The target is a DUF1697 domain-containing protein from Jannaschia.

Target sequence: MVGADLRVILLAGIGAATHKKMRLADLCDAIARHGVMAPRSLLSTGNILCRSDMASADLAAMVQQTMAEFGVDRRAFVLDHGDLARIARDNPFPDALDRANHLLIHVTDGAPEQPAWPGPERIAVRGRVAFVDYIDGIGRSRLTGPKLTRLLGRPGTARNWTTWQKLISAGLGH

Starting binder sequence: MATEDDIDELFDEYMNGFEEELEPFRKKAKKFIRSKGGKITKKEFKDFYEKHYGKNNVQLKKMADFLFN

The two are predicted to dock like this:
Amino acid sequence: MVGADLRVILLAGIGAATHKKMRLADLCDAIARHGVMAPRSLLSTGNILCRSDMASADLAAMVQQTMAEFGVDRRAFVLDHGDLARIARDNPFPDALDRANHLLIHVTDGAPEQPAWPGPERIAVRGRVAFVDYIDGIGRSRLTGPKLTRLLGRPGTARNWTTWQKLISAGLGH
Amino acid sequence: MATEDDIDELFDEYMNGFEEELEPFRKKAKKFIRSKGGKITKKEFKDFYEKHYGKNNVQLKKMADFLFN
Repeated sequence: MVGADLRVILLAGIGAATHKKMRLADLCDAIARHGVMAPRSLLSTGNILCRSDMASADLAAMVQQTMAEFGVDRRAFVLDHGDLARIARDNPFPDALDRANHLLIHVTDGAPEQPAWPGPERIAVRGRVAFVDYIDGIGRSRLTGPKLTRLLGRPGTARNWTTWQKLISAGLGH
Repeated sequence: MATEDDIDELFDEYMNGFEEELEPFRKKAKKFIRSKGGKITKKEFKDFYEKHYGKNNVQLKKMADFLFN
């Protein structure tokens, strides 16, 4: 009986190098053996929808340990699926939705710092996330991913607005 | 010299939420490296990146430092 909470697990740094060591389908099978229900991945960047009553910190730790068994040393960040819509409603940059693939939601493991960034990118912290408006895109930006992480002072991983909407939608049918 | 594996490692550091913007460029960079016999110099990478994103790009300088230091 599926009665556990719907969760979203965001994996940081998943790409070609990690895929050589760890297929996301195999990771899902492995975490299912730890009592996570109905895990499935969405997109290739490490987004997992599942049902679990584990505390978020315990679920993240179990996933990280499981990835380590594949030789993958990456962080995991856990959200309740219902929080995704609430976080989206907190978006302080509604004008950035005309360039939604340049608007990032950066999820951290705690309470990130509000940085003083000279721009042109806009950064606004809301709870455990930071909204980052990259304007003309990250490829032309001085605000690199590693720089953003350092400015926020906590580990994190980001998804753009378009991906965030896909995660909201996918959970509604999970 | 930088290889396809070096590009993958670089971009895995930058794919943390940037994959929609950077994946097409990463694929083109790897194809470029294959066309050069599997390795490229710092100058070849800079010329390739500038063709895609323009000159005097701060990201290029940081990426080149990662790949060639």

All structures and outcomes here are a model's predictions, plausible but untested by experiment.

The starting binder is the first template. In Asp12Val/Glu19Lys/Tyr53Leu, the outgoing Asp12 hydrogen-bonds to the backbone of target Ala16 and Ala17, Glu19 touches target Thr45, and Tyr53 has no lasting contact. Would you agree that this variant binds better?

Prediction: Disagree; it binds worse, with no reliable pose. Valine cannot accept aspartate's hydrogen bonds, which may contribute.

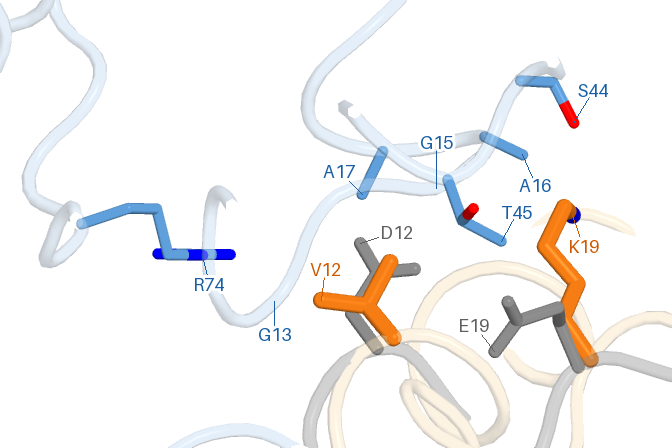
Asp12Val/Glu19Lys near target Ala16, Ala17 and Thr45, with old side chains gray, new ones orange and target residues blue. In every panel, a dashed line is a polar contact in that particular model; the text counts only contacts that most of the models share.

Tyr14Leu/Glu19Tyr/Asn56Asp replaces residues touching target Pro146, target Thr45 and nothing consistently, respectively. Which direction does binding move?

Prediction: Upward, and this becomes the template. Tyr19 rests on Thr45, Leu14 only grazes Pro146, and Asp56 stays free. Binder Asp12, Glu13 and His52 gain polar contacts with target Thr18, Arg74 and Arg140, though binder Gly17 and Leu22 loosen. Better overall seating may explain the gain.

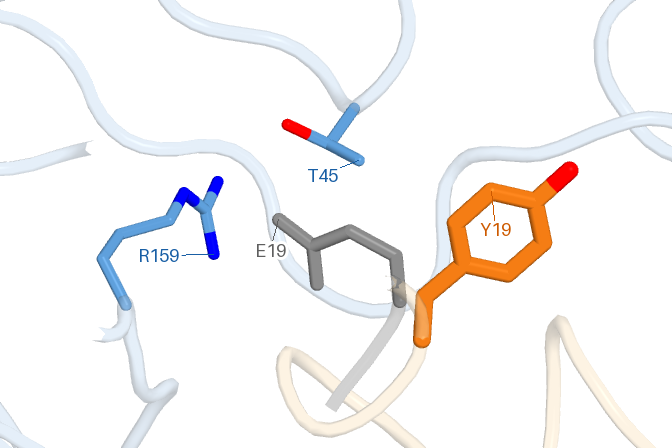
Glu19Tyr beside target Thr45 and Arg159.

Glu9Lys/Asn16Gln alters a helix residue lying against target Ala17 and a loop residue hydrogen-bonded to target Gly156 and Thr157. How would you rate it?

Prediction: Very harmful, most likely. No dependable pose emerges. Glutamine's extra carbon may displace the loop's amide, though the charge reversal could also matter.

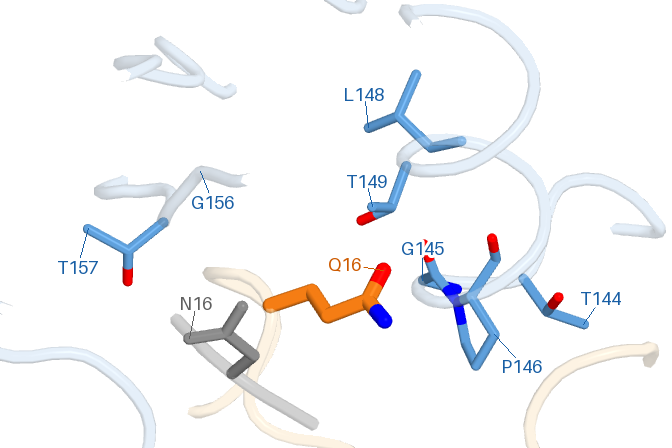
Asn16Gln overlaid on the template's pose, near target Gly156 and Thr157.

Glu9Lys/Met15Asp/Asn16Gln gives up the same side chains, along with Met15, which has no stable partner. Is it better, worse or the same as the template?

Prediction: Worse. Asp15 hydrogen-bonds to target Thr157 and Ala158, Gln16 turns to target Ile14 and Thr45, and Lys9 hardly reaches Ala17. The binder's third helix loses contacts with target Gly139 and Arg140, perhaps outweighing the new bonds.

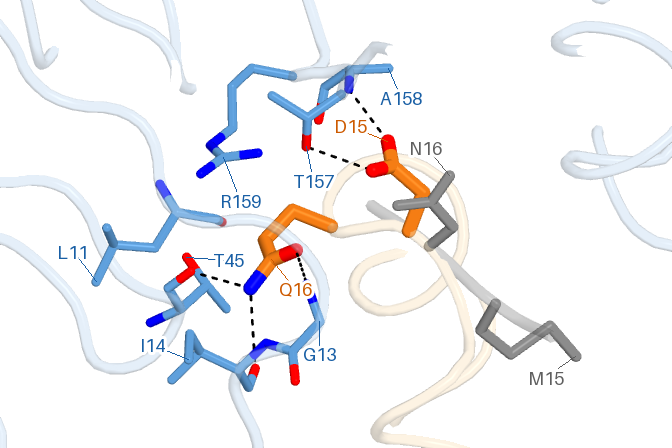
Met15Asp/Asn16Gln near target Ile14, Thr45 and Thr157, with the template overlaid on the new pose.

Phe18 nestles among target Leu104, Tyr134 and Ile138, Glu20 hydrogen-bonds to target Asn160 and Thr163, and His52 has a backbone hydrogen bond with target Arg140. Claim: Phe18Leu/Glu20Asp/His52Trp improves binding. Agree or disagree?

Prediction: Disagree; it binds far worse and lacks a credible pose. Leucine may underfill the hydrophobic pocket, and aspartate may fall short of its partners.

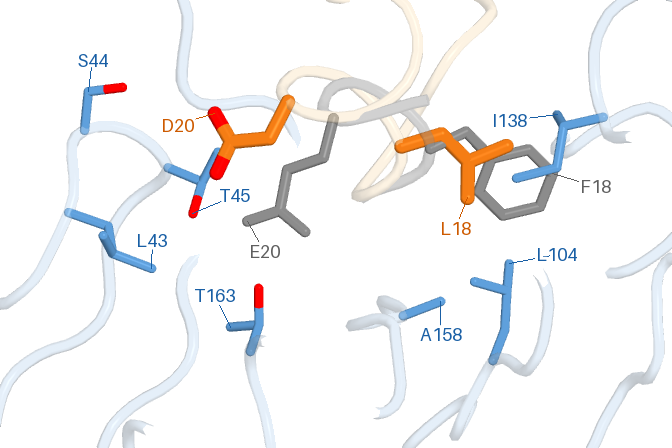
Phe18Leu/Glu20Asp near target Leu104, Ile138 and Thr163.

Met15Asp/Asn16Gln replaces the unengaged methionine and the asparagine bonded to target Gly156 and Thr157. Which way does binding go?

Prediction: Sharply downward, with no settled pose. The pair did less badly alongside Glu9Lys, so that substitution cannot explain every loss; the contacts leave the difference unexplained.

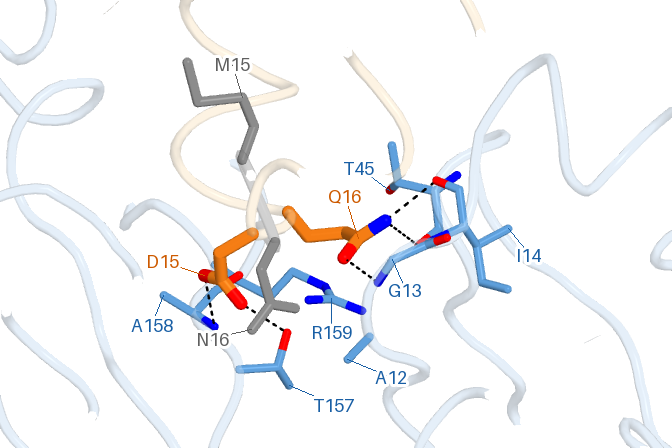
Met15Asp/Asn16Gln near target Ile14, Thr45 and Thr157.

Asn16Ser/Gly17Trp/Leu22Met changes that asparagine, a glycine brushing target residues 157–159, and a leucine skimming target Ile138 and Gly139. How does it rate?

Prediction: Very harmful, most likely. Its placement is uncertain. Tryptophan may crowd a loop that relies on glycine's small size and flexibility.

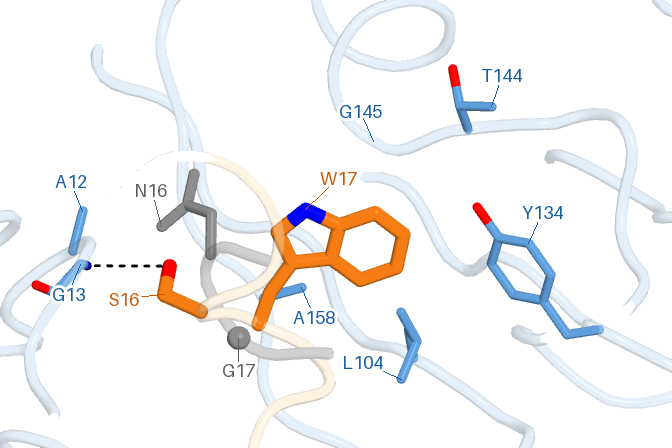
Asn16Ser/Gly17Trp near target Leu104, Tyr134 and Ala158.

Asn16Ile/Tyr53His swaps the same asparagine and a tyrosine now lying against target Gly139 and Arg140. Is binding better, worse or unchanged?

Prediction: Much worse, without a trustworthy pose. Isoleucine's side chain cannot hydrogen-bond, and histidine offers a smaller ring; either could be responsible.

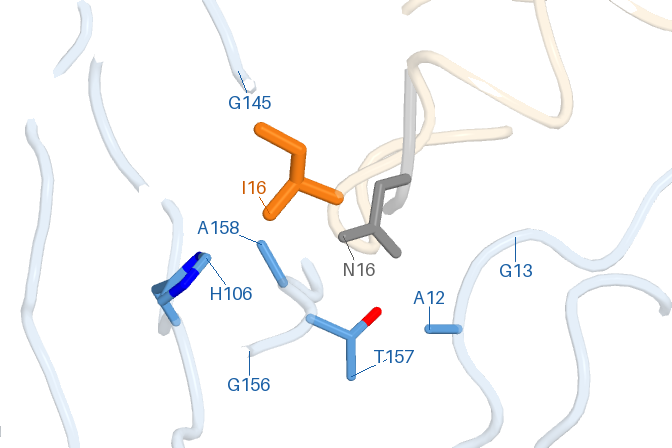
Asn16Ile overlaid on the template's pose, near target Gly156 and Thr157.

Asp12 hydrogen-bonds along target residues 15–18, Tyr19 touches target Thr45, and His52 bonds to target Arg140. Would you agree that Asp12Asn/Tyr19Leu/His52Phe is an improvement?

Prediction: Disagree; it binds far worse and finds no clear pose. Backbone NH groups at the start of a target helix suit a carboxylate, and neutral asparagine may be a poor stand-in.

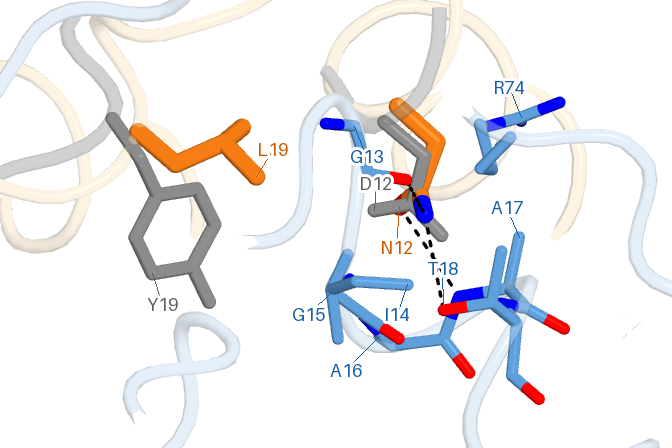
Asp12Asn/Tyr19Leu near target Gly15, Ala16, Ala17 and Thr18.

Asp12Phe/Tyr49Lys/Val58Asp replaces that aspartate, a tyrosine hydrogen-bonded to target Gly139, and a valine against target Arg142. Where does binding move?

Prediction: Steeply downward, with no convincing pose. Phenylalanine cannot cap the target helix, consistent with the other losses involving position 12, though none isolates it.

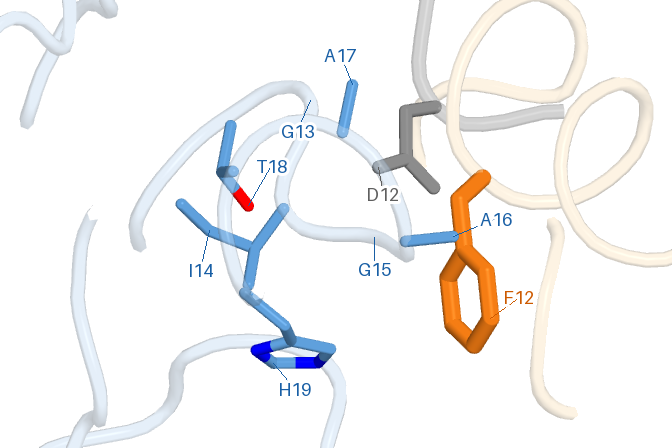
Asp12Phe beside target Gly15, Ala16, Ala17 and Thr18.

Met15Asp/Lys62Gln replaces the free loop methionine and a lysine sitting near the positive charge of target Arg150. How would you rate it?

Prediction: Very beneficial, most likely, and it becomes the template. Asp15 hydrogen-bonds to target Thr157 and the backbone of Gly13 and Ala158, while binder Asn16 switches to target Ile14. Gln62 bonds to target Thr144 and rests against Pro146. A better-anchored loop and reduced repulsion may both help.

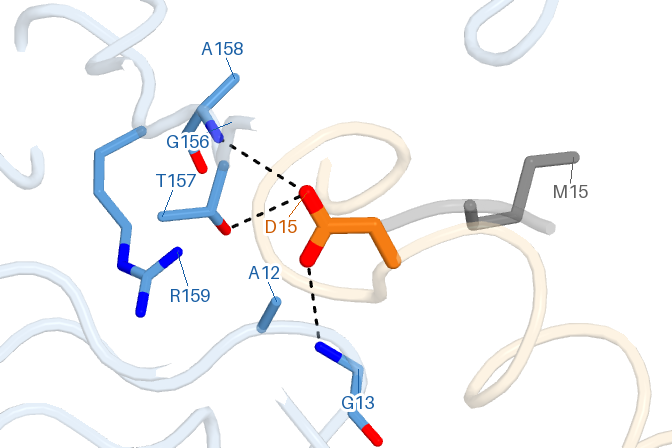
Met15Asp near target Gly13, Thr157 and Ala158.

Asn16Gln/Tyr49Phe alters residues hydrogen-bonded to the backbone of target Ile14 and Gly139, respectively. Is it better, worse or the same?

Prediction: Much worse. Gln16 bonds to target Gly13, Ile14 and Thr45, but binder Asp15 loses Gly13, and binder Phe18 loses packing with target Leu148 and Ala158. Phe49, lacking the hydroxyl, disengages. The longer amide may unsettle its neighbors.

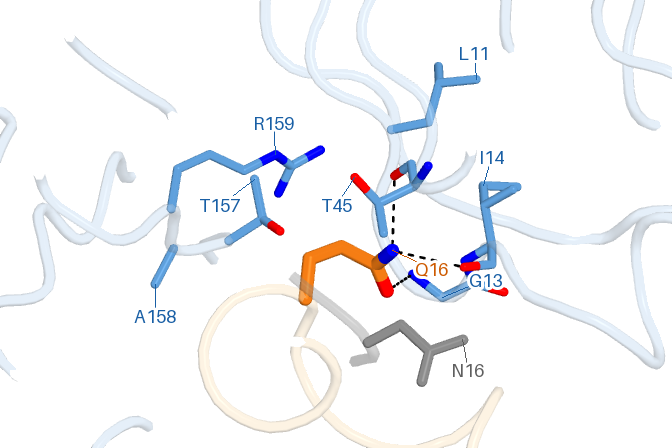
Asn16Gln near target Gly13, Ile14 and Thr45.

Glu9Lys/Asn16Gln/Tyr49Phe changes those same residues plus the glutamate against target Ala17. Claim: it outperforms the template. Agree or disagree?

Prediction: Disagree; it binds far worse, and no firm pose remains. Lys9 apparently cannot offset the other substitutions.

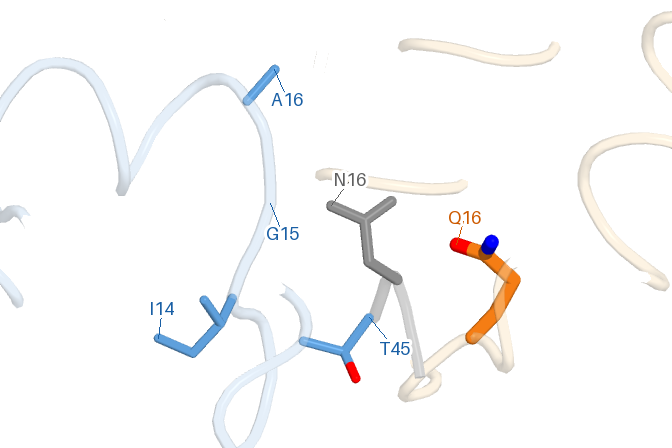
Asn16Gln near target Ile14 and Thr45.

Glu21 hydrogen-bonds to target His102 and Ile138, and Asn57 to target Gly139. Which direction does Glu21His/Asn57Leu take binding?

Prediction: Far downward, with the pose unresolved. Histidine lacks glutamate's charge and flexible reach, and leucine has no polar side chain, so both may release the target's 138–139 segment.

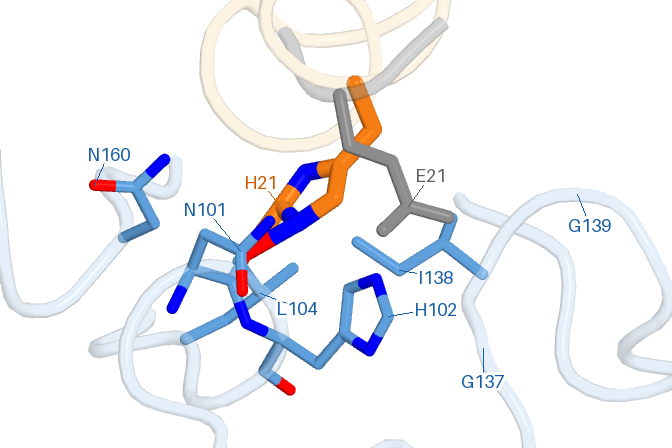
Glu21His near target His102, Ile138 and Gly139.

Tyr19 now lies against target Ile138 and hydrogen-bonds to Gly145, while Gln59 bonds to the backbone of target Ile138 and Ser141. How does Tyr19Phe/Gln59His rate?

Prediction: Very harmful, most likely. No reliable pose is found. Phenylalanine lacks the hydroxyl, and histidine may not reproduce glutamine's hydrogen-bond geometry.

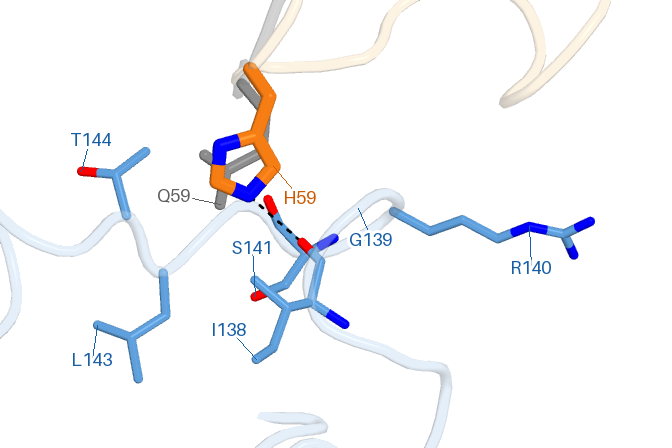
Gln59His near target Ile138, Ser141 and Thr144.

Glu9Lys/Asn16Gln/Ala29Met replaces residues contacting target Ala17, target Ile14 and nothing steadily, respectively. Is it better, worse or the same as the template?

Prediction: Worse. Lys9 scarcely meets Ala17, and Met29 stays unengaged. Gln16 again bonds to target Gly13, Ile14 and Thr45 while binder Asp15 and Phe18 lose the same contacts as before, suggesting it disturbs them even with Tyr49 intact.

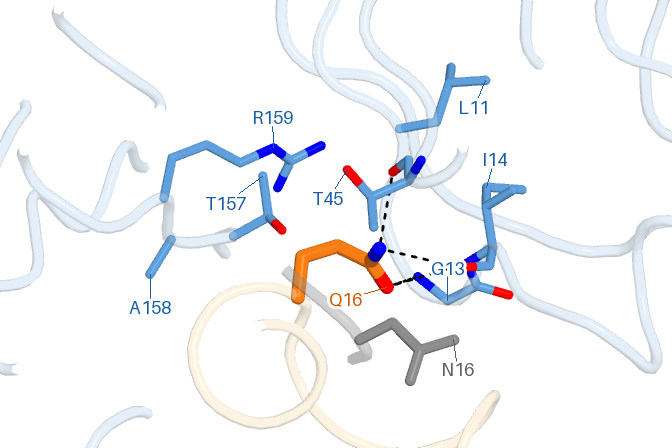
Asn16Gln beside target Gly13, Ile14, Thr45 and Arg159.

The best design carries Tyr14Leu/Met15Asp/Glu19Tyr/Asn56Asp/Lys62Gln and is predicted to bind far better than the starting binder, with a confidently modelled interface.

Final binder sequence: MATEDDIDELFDELDNGFYEELEPFRKKAKKFIRSKGGKITKKEFKDFYEKHYGKDNVQLKQMADFLFN

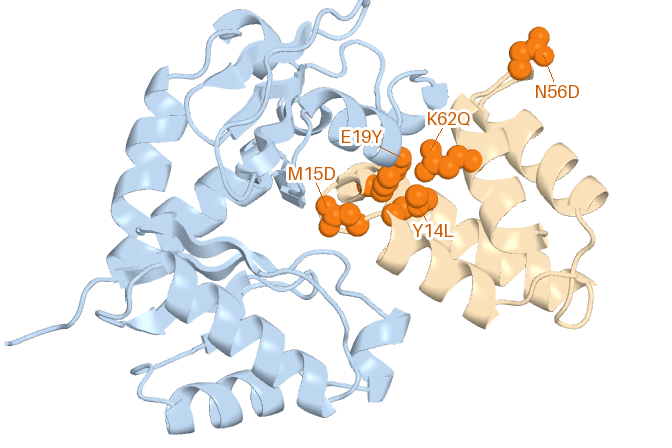
The final complex, with the target pale blue, the binder pale orange and the substituted side chains as orange spheres.

The predictions favor a binder that surrounds a hydrophobic anchor with hydrogen bonds, many to the target's backbone. Binder Phe18 fills the pocket formed by target Leu104, Tyr134, Ile138 and Leu148. Binder Asp12 caps the helix at target residues 15–18, and Asp15 bridges target Gly13, Thr157 and Ala158, followed by compact Asn16 and Gly17. Binder Glu20 reaches target Asn160 and Thr163, and Glu21 reaches target His102. Along target residues 138–146, the favored binder side chains are tyrosines at 19, 49 and 53, asparagine at 57, and glutamines at 59 and 62.

Because substitutions came in groups, individual effects remain inferences. The predictions argue against replacing Asp12 or Asn16, enlarging Gly17, shrinking Phe18, removing the hydroxyls of Tyr19 and Tyr49, or placing positive charge near target Arg150. Extra hydrogen bonds, as with Gln16, do not ensure stronger predicted binding when neighboring contacts are lost.